# Designing a nanobody against a DUF6883 protein

The target is a bacterial DUF6883 domain-containing protein, possibly just one domain of it. Its binding site combines a helical stretch with neighbouring strands and is rich in arginine and lysine.

Target sequence: MKLGEIASRLVIDPRKLTEYALDSDNPLGRHKALVFEKRLGFSKTNATSLQRQIEALATSTEAVLQRTDQYGRHYRVDIEVSGAAGQQAVVRTGWTIAPGSDTAQFVTCYVVRNA

Starting nanobody: QVQLVESGGGLAKPGGSLRLSCVATGTLSDINAMGWYRQAPGKDRELVAEITWKGSTFYADSVKGRFTISRDDAKNAVYLQMSDLKSEDTAVYYCNILDFPDGDDEDEPDQYWGQGTRVTVSS

A model of the two together, with the target as the first chain:
Amino acid sequence: MKLGEIASRLVIDPRKLTEYALDSDNPLGRHKALVFEKRLGFSKTNATSLQRQIEALATSTEAVLQRTDQYGRHYRVDIEVSGAAGQQAVVRTGWTIAPGSDTAQFVTCYVVRNA
Amino acid sequence: QVQLVESGGGLAKPGGSLRLSCVATGTLSDINAMGWYRQAPGKDRELVAEITWKGSTFYADSVKGRFTISRDDAKNAVYLQMSDLKSEDTAVYYCNILDFPDGDDEDEPDQYWGQGTRVTVSS
């Protein structure tokens, strides 16, 4: 089931990228941010390019339910992303749909290893 | 099969200096970062310093201006120059390497740890 069949709207706060997923100065996420930069050339300075690819691809990609809790349903969506110099890697994106909502809220993303 | 060997620990006086070394052996294919953590008795392990594949560095606030991290890529080695040592720096220091190889479906980088080298700063 595709994310666009589960939610009618996606919301990505750009700070989820610039202040966490791509912020190598943030100790909570820096190791995943370093992988982003090495594999795809993304950092907080070019985060808009990554965000646009997520917005373009996530609705038409299969969403896998990870868990359901008091904060809602939590989905992963793995998208193939093109890097700043044409690199390719799979980026795992995380989404939450609150109880009673039809909006998927972006949580975070990171590069996964190529199988 | 990756092994990290730390050396250079020991006893120092306040205001003294030590240089820690860590050498990695085994197969590492995509090193993203190398660093030093420390653990004092009764405390959690904390990041001290880290250096990335491109040479960018990170330091804990408590060691900024006193400690310098560096690496030697030819030897797969990382170093911690410790200066102006304080009693609060007493801990076991652990080398850490972050590797992200292709070939499996793991989503976290692999972390390799040394056995630790003890640093004691006697007042």

All structures and binding effects described here are inferred by computation, not measured. Each step applies mutations to the incumbent, the best design so far. Mutated residues always belong to the binder, and numbering runs sequentially along each chain rather than following an antibody scheme.

## The binder's loops across helix and strand

Binder P109 only grazes target H31, V35 and R113, while D110 forms a salt bridge with that arginine. What does P109S+D110E do?

Predicted binding is about the same, so the starting design stays. E110 keeps the bridge, and S109 has no steady partner. The pose shifts, with gains and losses elsewhere that may cancel out.

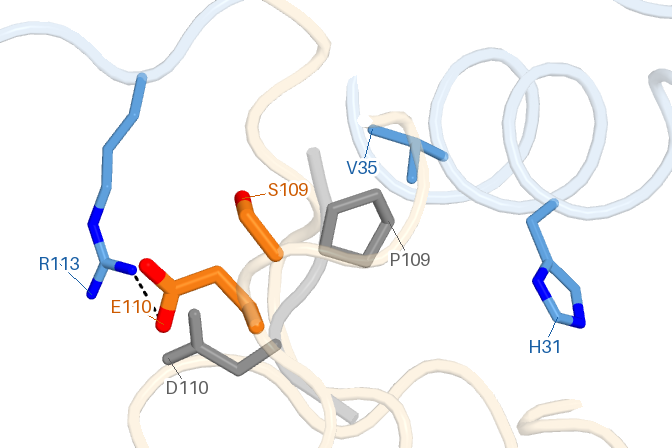
P109S+D110E near target H31, V35 and R113, with old side chains gray, new ones orange and target residues blue. Dashes in these pictures mark polar contacts in a single prediction; the discussion ignores those that don't recur across predictions.

How does D30E+F58Y fare, given that D30 pairs with target K38 and R39, and F58 rests against target R30?

It comes out behind in the prediction, with no reliable pose to inspect. Both mutations are conservative, but extra length or an added hydroxyl may be enough to spoil a fit.

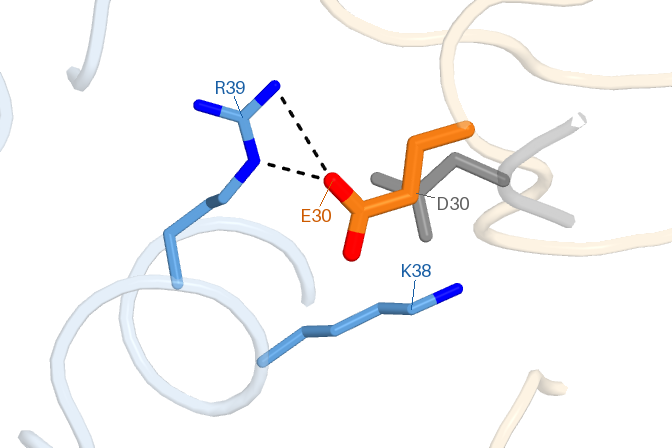
D30E beside target K38 and R39.

N32 lies against target V35, and D102 makes a salt bridge to target R39. What happens with N32W+D102W?

The modelled interaction gets weaker, and the binder's placement is uncertain. Crowding by the large rings and loss of the acid are both plausible causes.

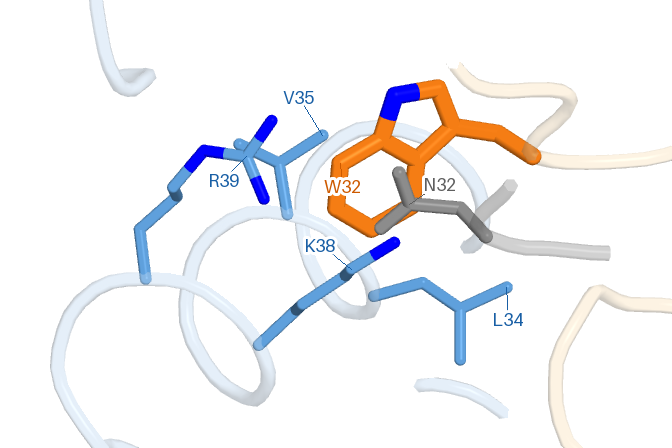
N32W with target L34, V35, K38 and R39.

F100 spans target V35, R39 and V111 through R113, while P101 leans on target R113. Where does F100Y+P101R leave the design?

It underperforms in silico. No dependable structure explains why, though arginine removes proline's backbone restraint and brings positive charge toward an already basic surface.

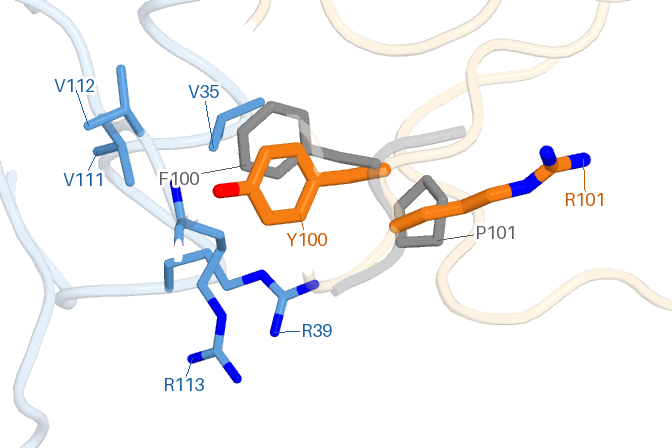
F100Y+P101R among target V35, R39, V111, V112 and R113.

What about N32Y+D104L, which replaces the asparagine touching target V35 and an aspartate paired with target R113?

Predicted binding is essentially unchanged, and the incumbent stays. Leucine cannot keep the salt bridge, but without a trustworthy pose it is unclear whether tyrosine compensates.

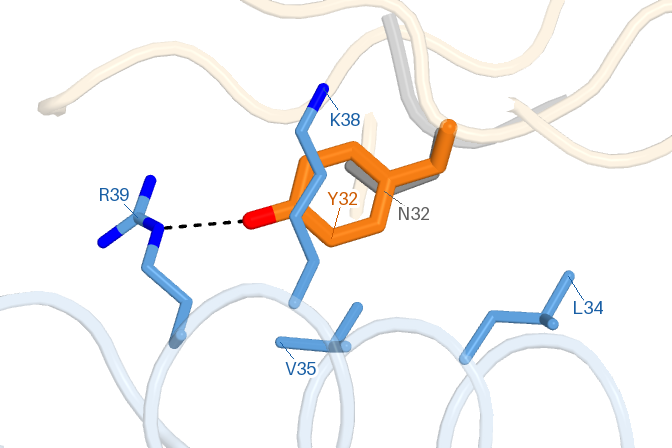
N32Y with target L34, V35, K38 and R39.

D99 skims target R113, E106 presses against it, and F100 reaches both helix and strand. How does D99F+F100W+E106R compare?

Predicted binding is weaker, and the pose is unresolved. Removing two acids and adding an arginine probably suits this positive site poorly, although the added bulk could also matter.

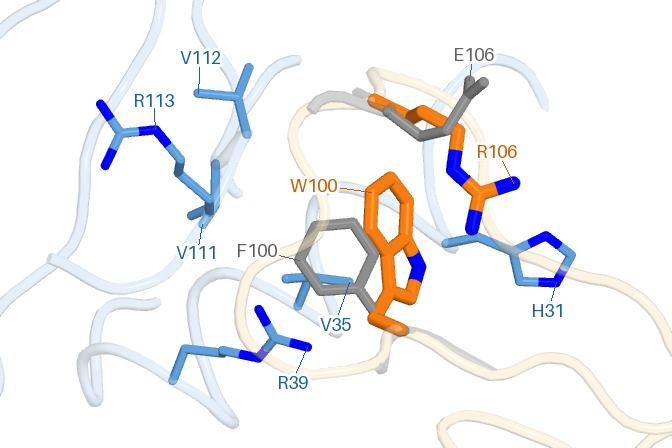
F100W+E106R near target H31, V35, R39 and V111 through R113.

## Around the target helix

In the binder's CDR2 loop, W53 covers target L34, E37 and K38, and F58 meets target R30. What follows from W53F+F58I?

The pair comes out ahead in the prediction and becomes the incumbent. F53 still lies against target E37 and K38, while I58 only brushes target S24 and R30. Smaller side chains may let the loop settle more easily, but the contacts show no clear source for the gain.

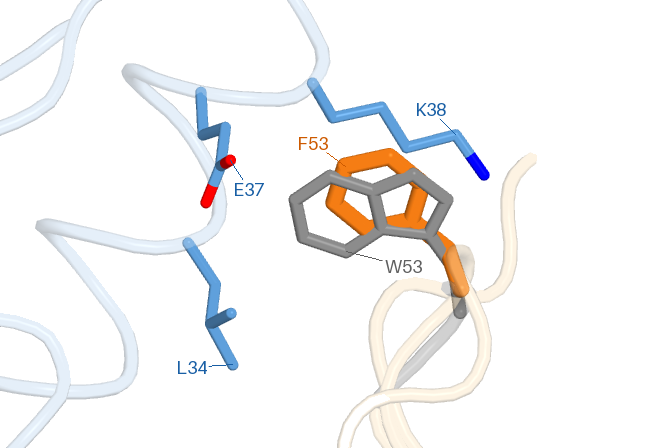
W53F beside target L34, E37 and K38.

In this incumbent, N32 hardly reaches target L34, V35 and K38, while D105 and E108 form salt bridges to target R92 and K32, respectively. What does N32I+D105Q+E108G bring?

The modelled interaction gets stronger, and all three mutations carry forward. I32 now nestles against target L34, V35 and K38. Both bridges disappear, though G108 retains a backbone hydrogen bond to target R113. Covering the helix's nonpolar patch plausibly outweighs those losses, but I32 is not tested alone.

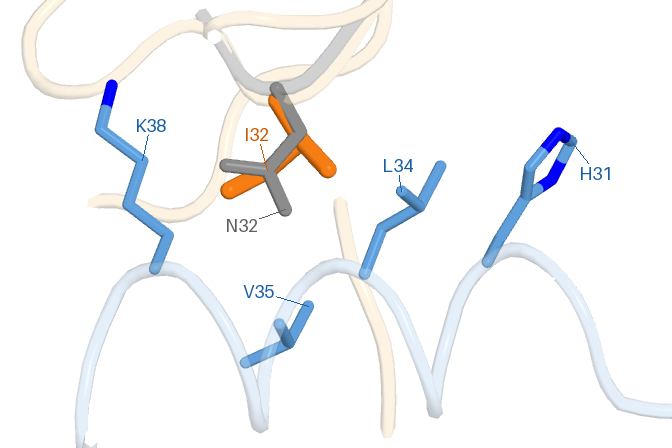
N32I with target H31, L34, V35 and K38.

K54 pairs with target E37, and F100 still stretches from target V35 to R113. How does the design respond to K54W+F100Y?

It falls far behind in the prediction and yields no credible pose. Tryptophan cannot supply lysine's charge, which may be costly. F100Y has now appeared in two unfavourable combinations, though never by itself.

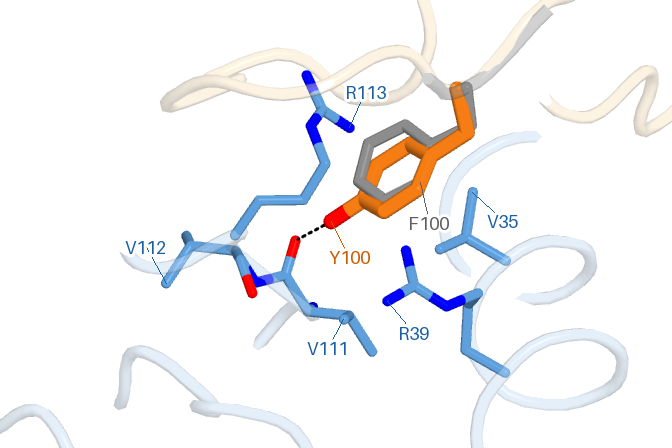
F100Y among target V35, R39, V111, V112 and R113.

The backbone of I31 hydrogen-bonds to target K38, I32 covers the nonpolar patch, and P101 touches target R113. What is the effect of I31D+I32Y+P101R?

Predicted binding is much weaker, with the geometry left uncertain. Tyrosine at binder position 32 was part of a neutral step earlier, but here it replaces a well-seated isoleucine. Either accompanying mutation could also be responsible.

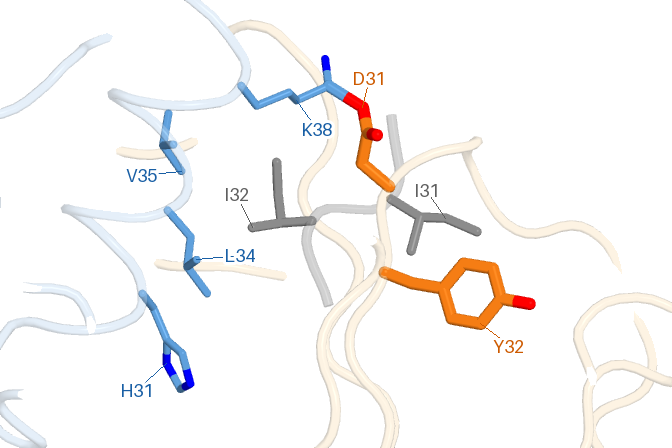
I31D+I32Y near target H31, L34, V35 and K38.

I32 contacts target L34, V35 and K38, T52 also meets target L34, and D102 bridges to target R39. Does I32L+T52L+D102E change the picture?

The variant underperforms in silico. L52 and E102 keep their partners, but L32 loses target L34. Binder E50 also loses its hydrogen bond to target H31, and binder F100 slips off target V112. Different branching at position 32 or extra bulk at 52 may nudge the interface out of alignment.

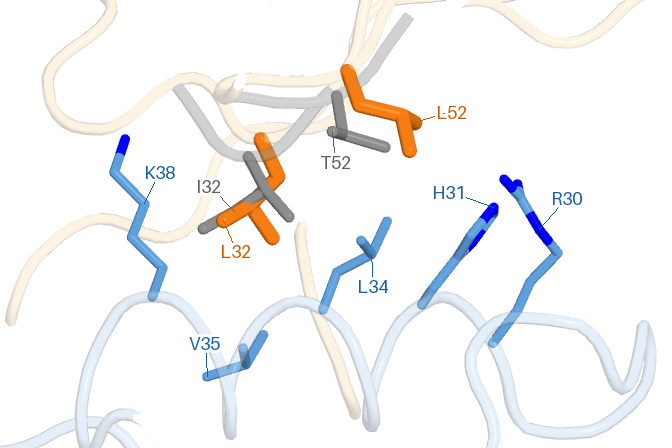
I32L+T52L with target R30, H31, L34, V35 and K38.

What comes of D30E+F53I, when D30 pairs with target K38 and R39, and F53 lies along target E37 and K38?

The modelled interaction gets much weaker, and no pose can be assigned with confidence. This second setback involving D30E hints that aspartate's shorter reach matters, although losing the ring at position 53 could contribute too.

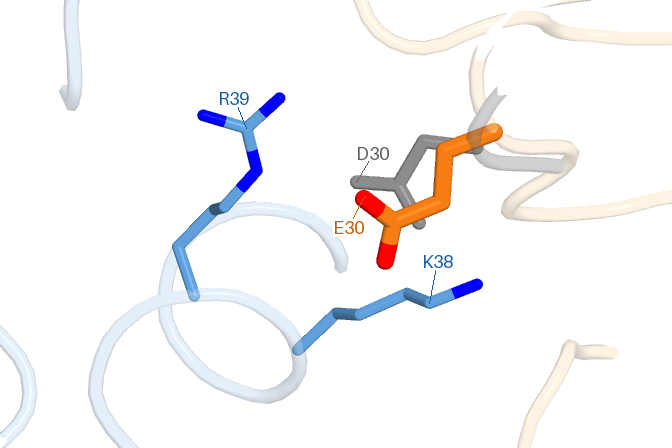
D30E, laid onto the earlier design's pose, beside target K38 and R39.

## Along the CDR3 loop

L98 sits against target H31, and E106 against target R113. How does L98A+E106N turn out?

It outperforms the incumbent in silico and replaces it. A98 still reaches target H31, while N106 only skirts target Y110 through V112. Binder framework residue Y37 gains a hydrogen bond to target R30, and binder Q105 and P109 settle against target R113 and K32, respectively. Trimming side chains may allow other residues to approach.

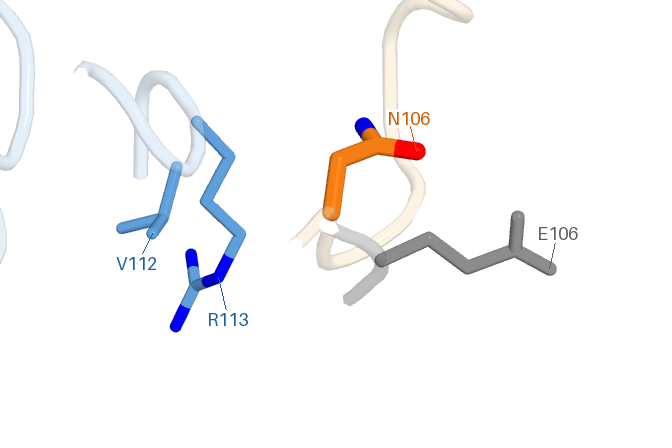
E106N near target V112 and R113.

K54 holds its salt bridge to target E37, while F100 contacts target V35, R39, V111 and V112. What would you expect from K54R+F100G?

Predicted binding is stronger, and both mutations are kept. R54 preserves the bridge. G100 makes little contact, but binder P101 takes over, meeting target V35 and V112 and hydrogen-bonding through its backbone to target R39. Binder Q105 lets go of target R113. Glycine may give the loop room to reseat its proline, though R54 could share the credit.

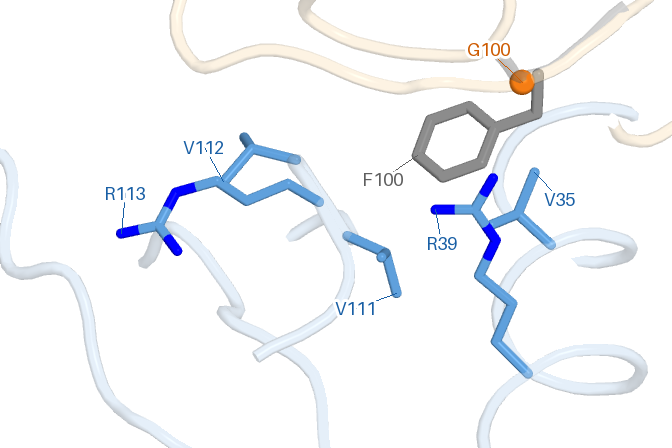
F100G among target V35, R39, V111, V112 and R113.

## The charged end of the helix

D30 still pairs with target K38 and R39, and F53 now touches target L34, E37 and K38. Which way does D30Y+F53W move the prediction?

It comes out far behind. Y30 rests against the same basic residues without forming salt bridges, and W53 misses target L34. Lost charge pairing is a likely cause, but the larger ring may add to the penalty.

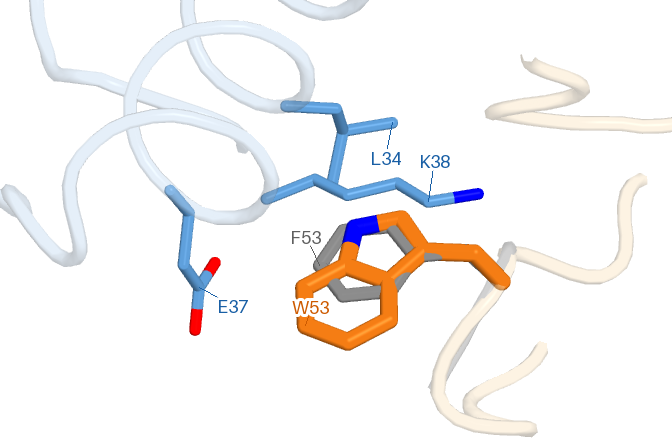
F53W beside target L34, E37 and K38.

With F53 on target L34, E37 and K38, and D107 against target K32 and Y110, what does F53Y+D107S do?

The modelled interaction gets weaker. Y53 gains a hydrogen bond to target E37 but gives up target L34. S107 keeps its backbone bond to target K32 and its contact with target Y110, yet no longer fits closely against the lysine. The new bond apparently fails to repay the lost packing and charge.

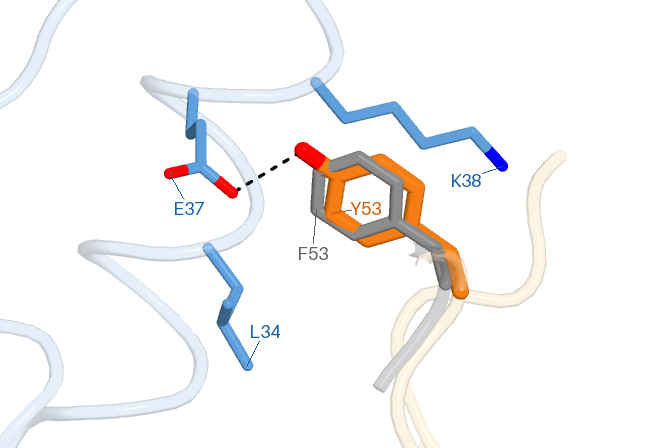
F53Y beside target L34, E37 and K38.

R54 bridges to target E37, and G100 lies at the edge of contact with target V35 and R39. How does R54L+G100D fare?

Predicted binding is far weaker. L54 touches target E37 without a charge to pair with it. D100 meets target V35 and gains a salt bridge to target R39, but binder P101 loses target V35 and V112, and binder G103 loses its backbone bond to target V112. The new bridge seems to come at the expense of both an existing one and the loop's fit.

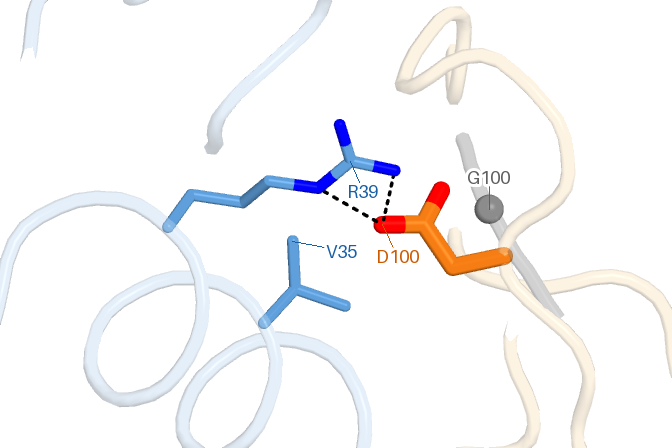
G100D with target V35 and R39.

## The whole interface

The best design is the incumbent produced by K54R+F100G. It carries N32I+W53F+K54R+F58I+L98A+F100G+D105Q+E106N+E108G, comes out far ahead of the start in the prediction, and has a confidently modelled interface.

Final nanobody: QVQLVESGGGLAKPGGSLRLSCVATGTLSDIIAMGWYRQAPGKDRELVAEITFRGSTIYADSVKGRFTISRDDAKNAVYLQMSDLKSEDTAVYYCNIADGPDGDQNDGPDQYWGQGTRVTVSS

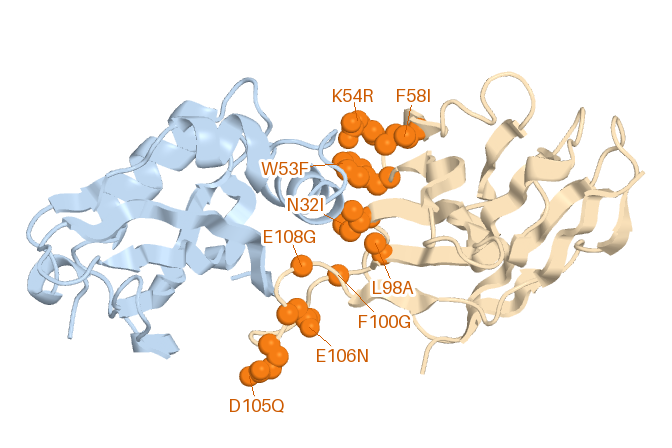
The final complex, with the target pale blue, the binder pale orange and side chains that differ from the start as orange spheres.

What does this target want from a binder? Since every step combines mutations, preferences at single positions remain inferences. On the helix, the predictions favor well-fitted nonpolar side chains: binder I32 against target L34 and V35, and binder F53 along target L34, E37 and K38. Around these they favor matching charges, with binder D30 facing target K38 and R39, a basic residue at binder position 54 facing target E37, and binder E50 facing target R30.

In CDR3, the predictions favor small residues at positions 98 and 100, with binder P101 seated on target V35 and V112 and binder G103 bonded to the strand's backbone. Binder D104 and D107 supply acids near target R113 and K32.

The predictions disfavor combinations that replace binder D30, I32, F53 or P101, remove the positive charge at position 54, or put tyrosine, tryptophan or aspartate at position 100. An extra hydrogen bond or salt bridge appears to be worth little here if the surrounding fit is lost.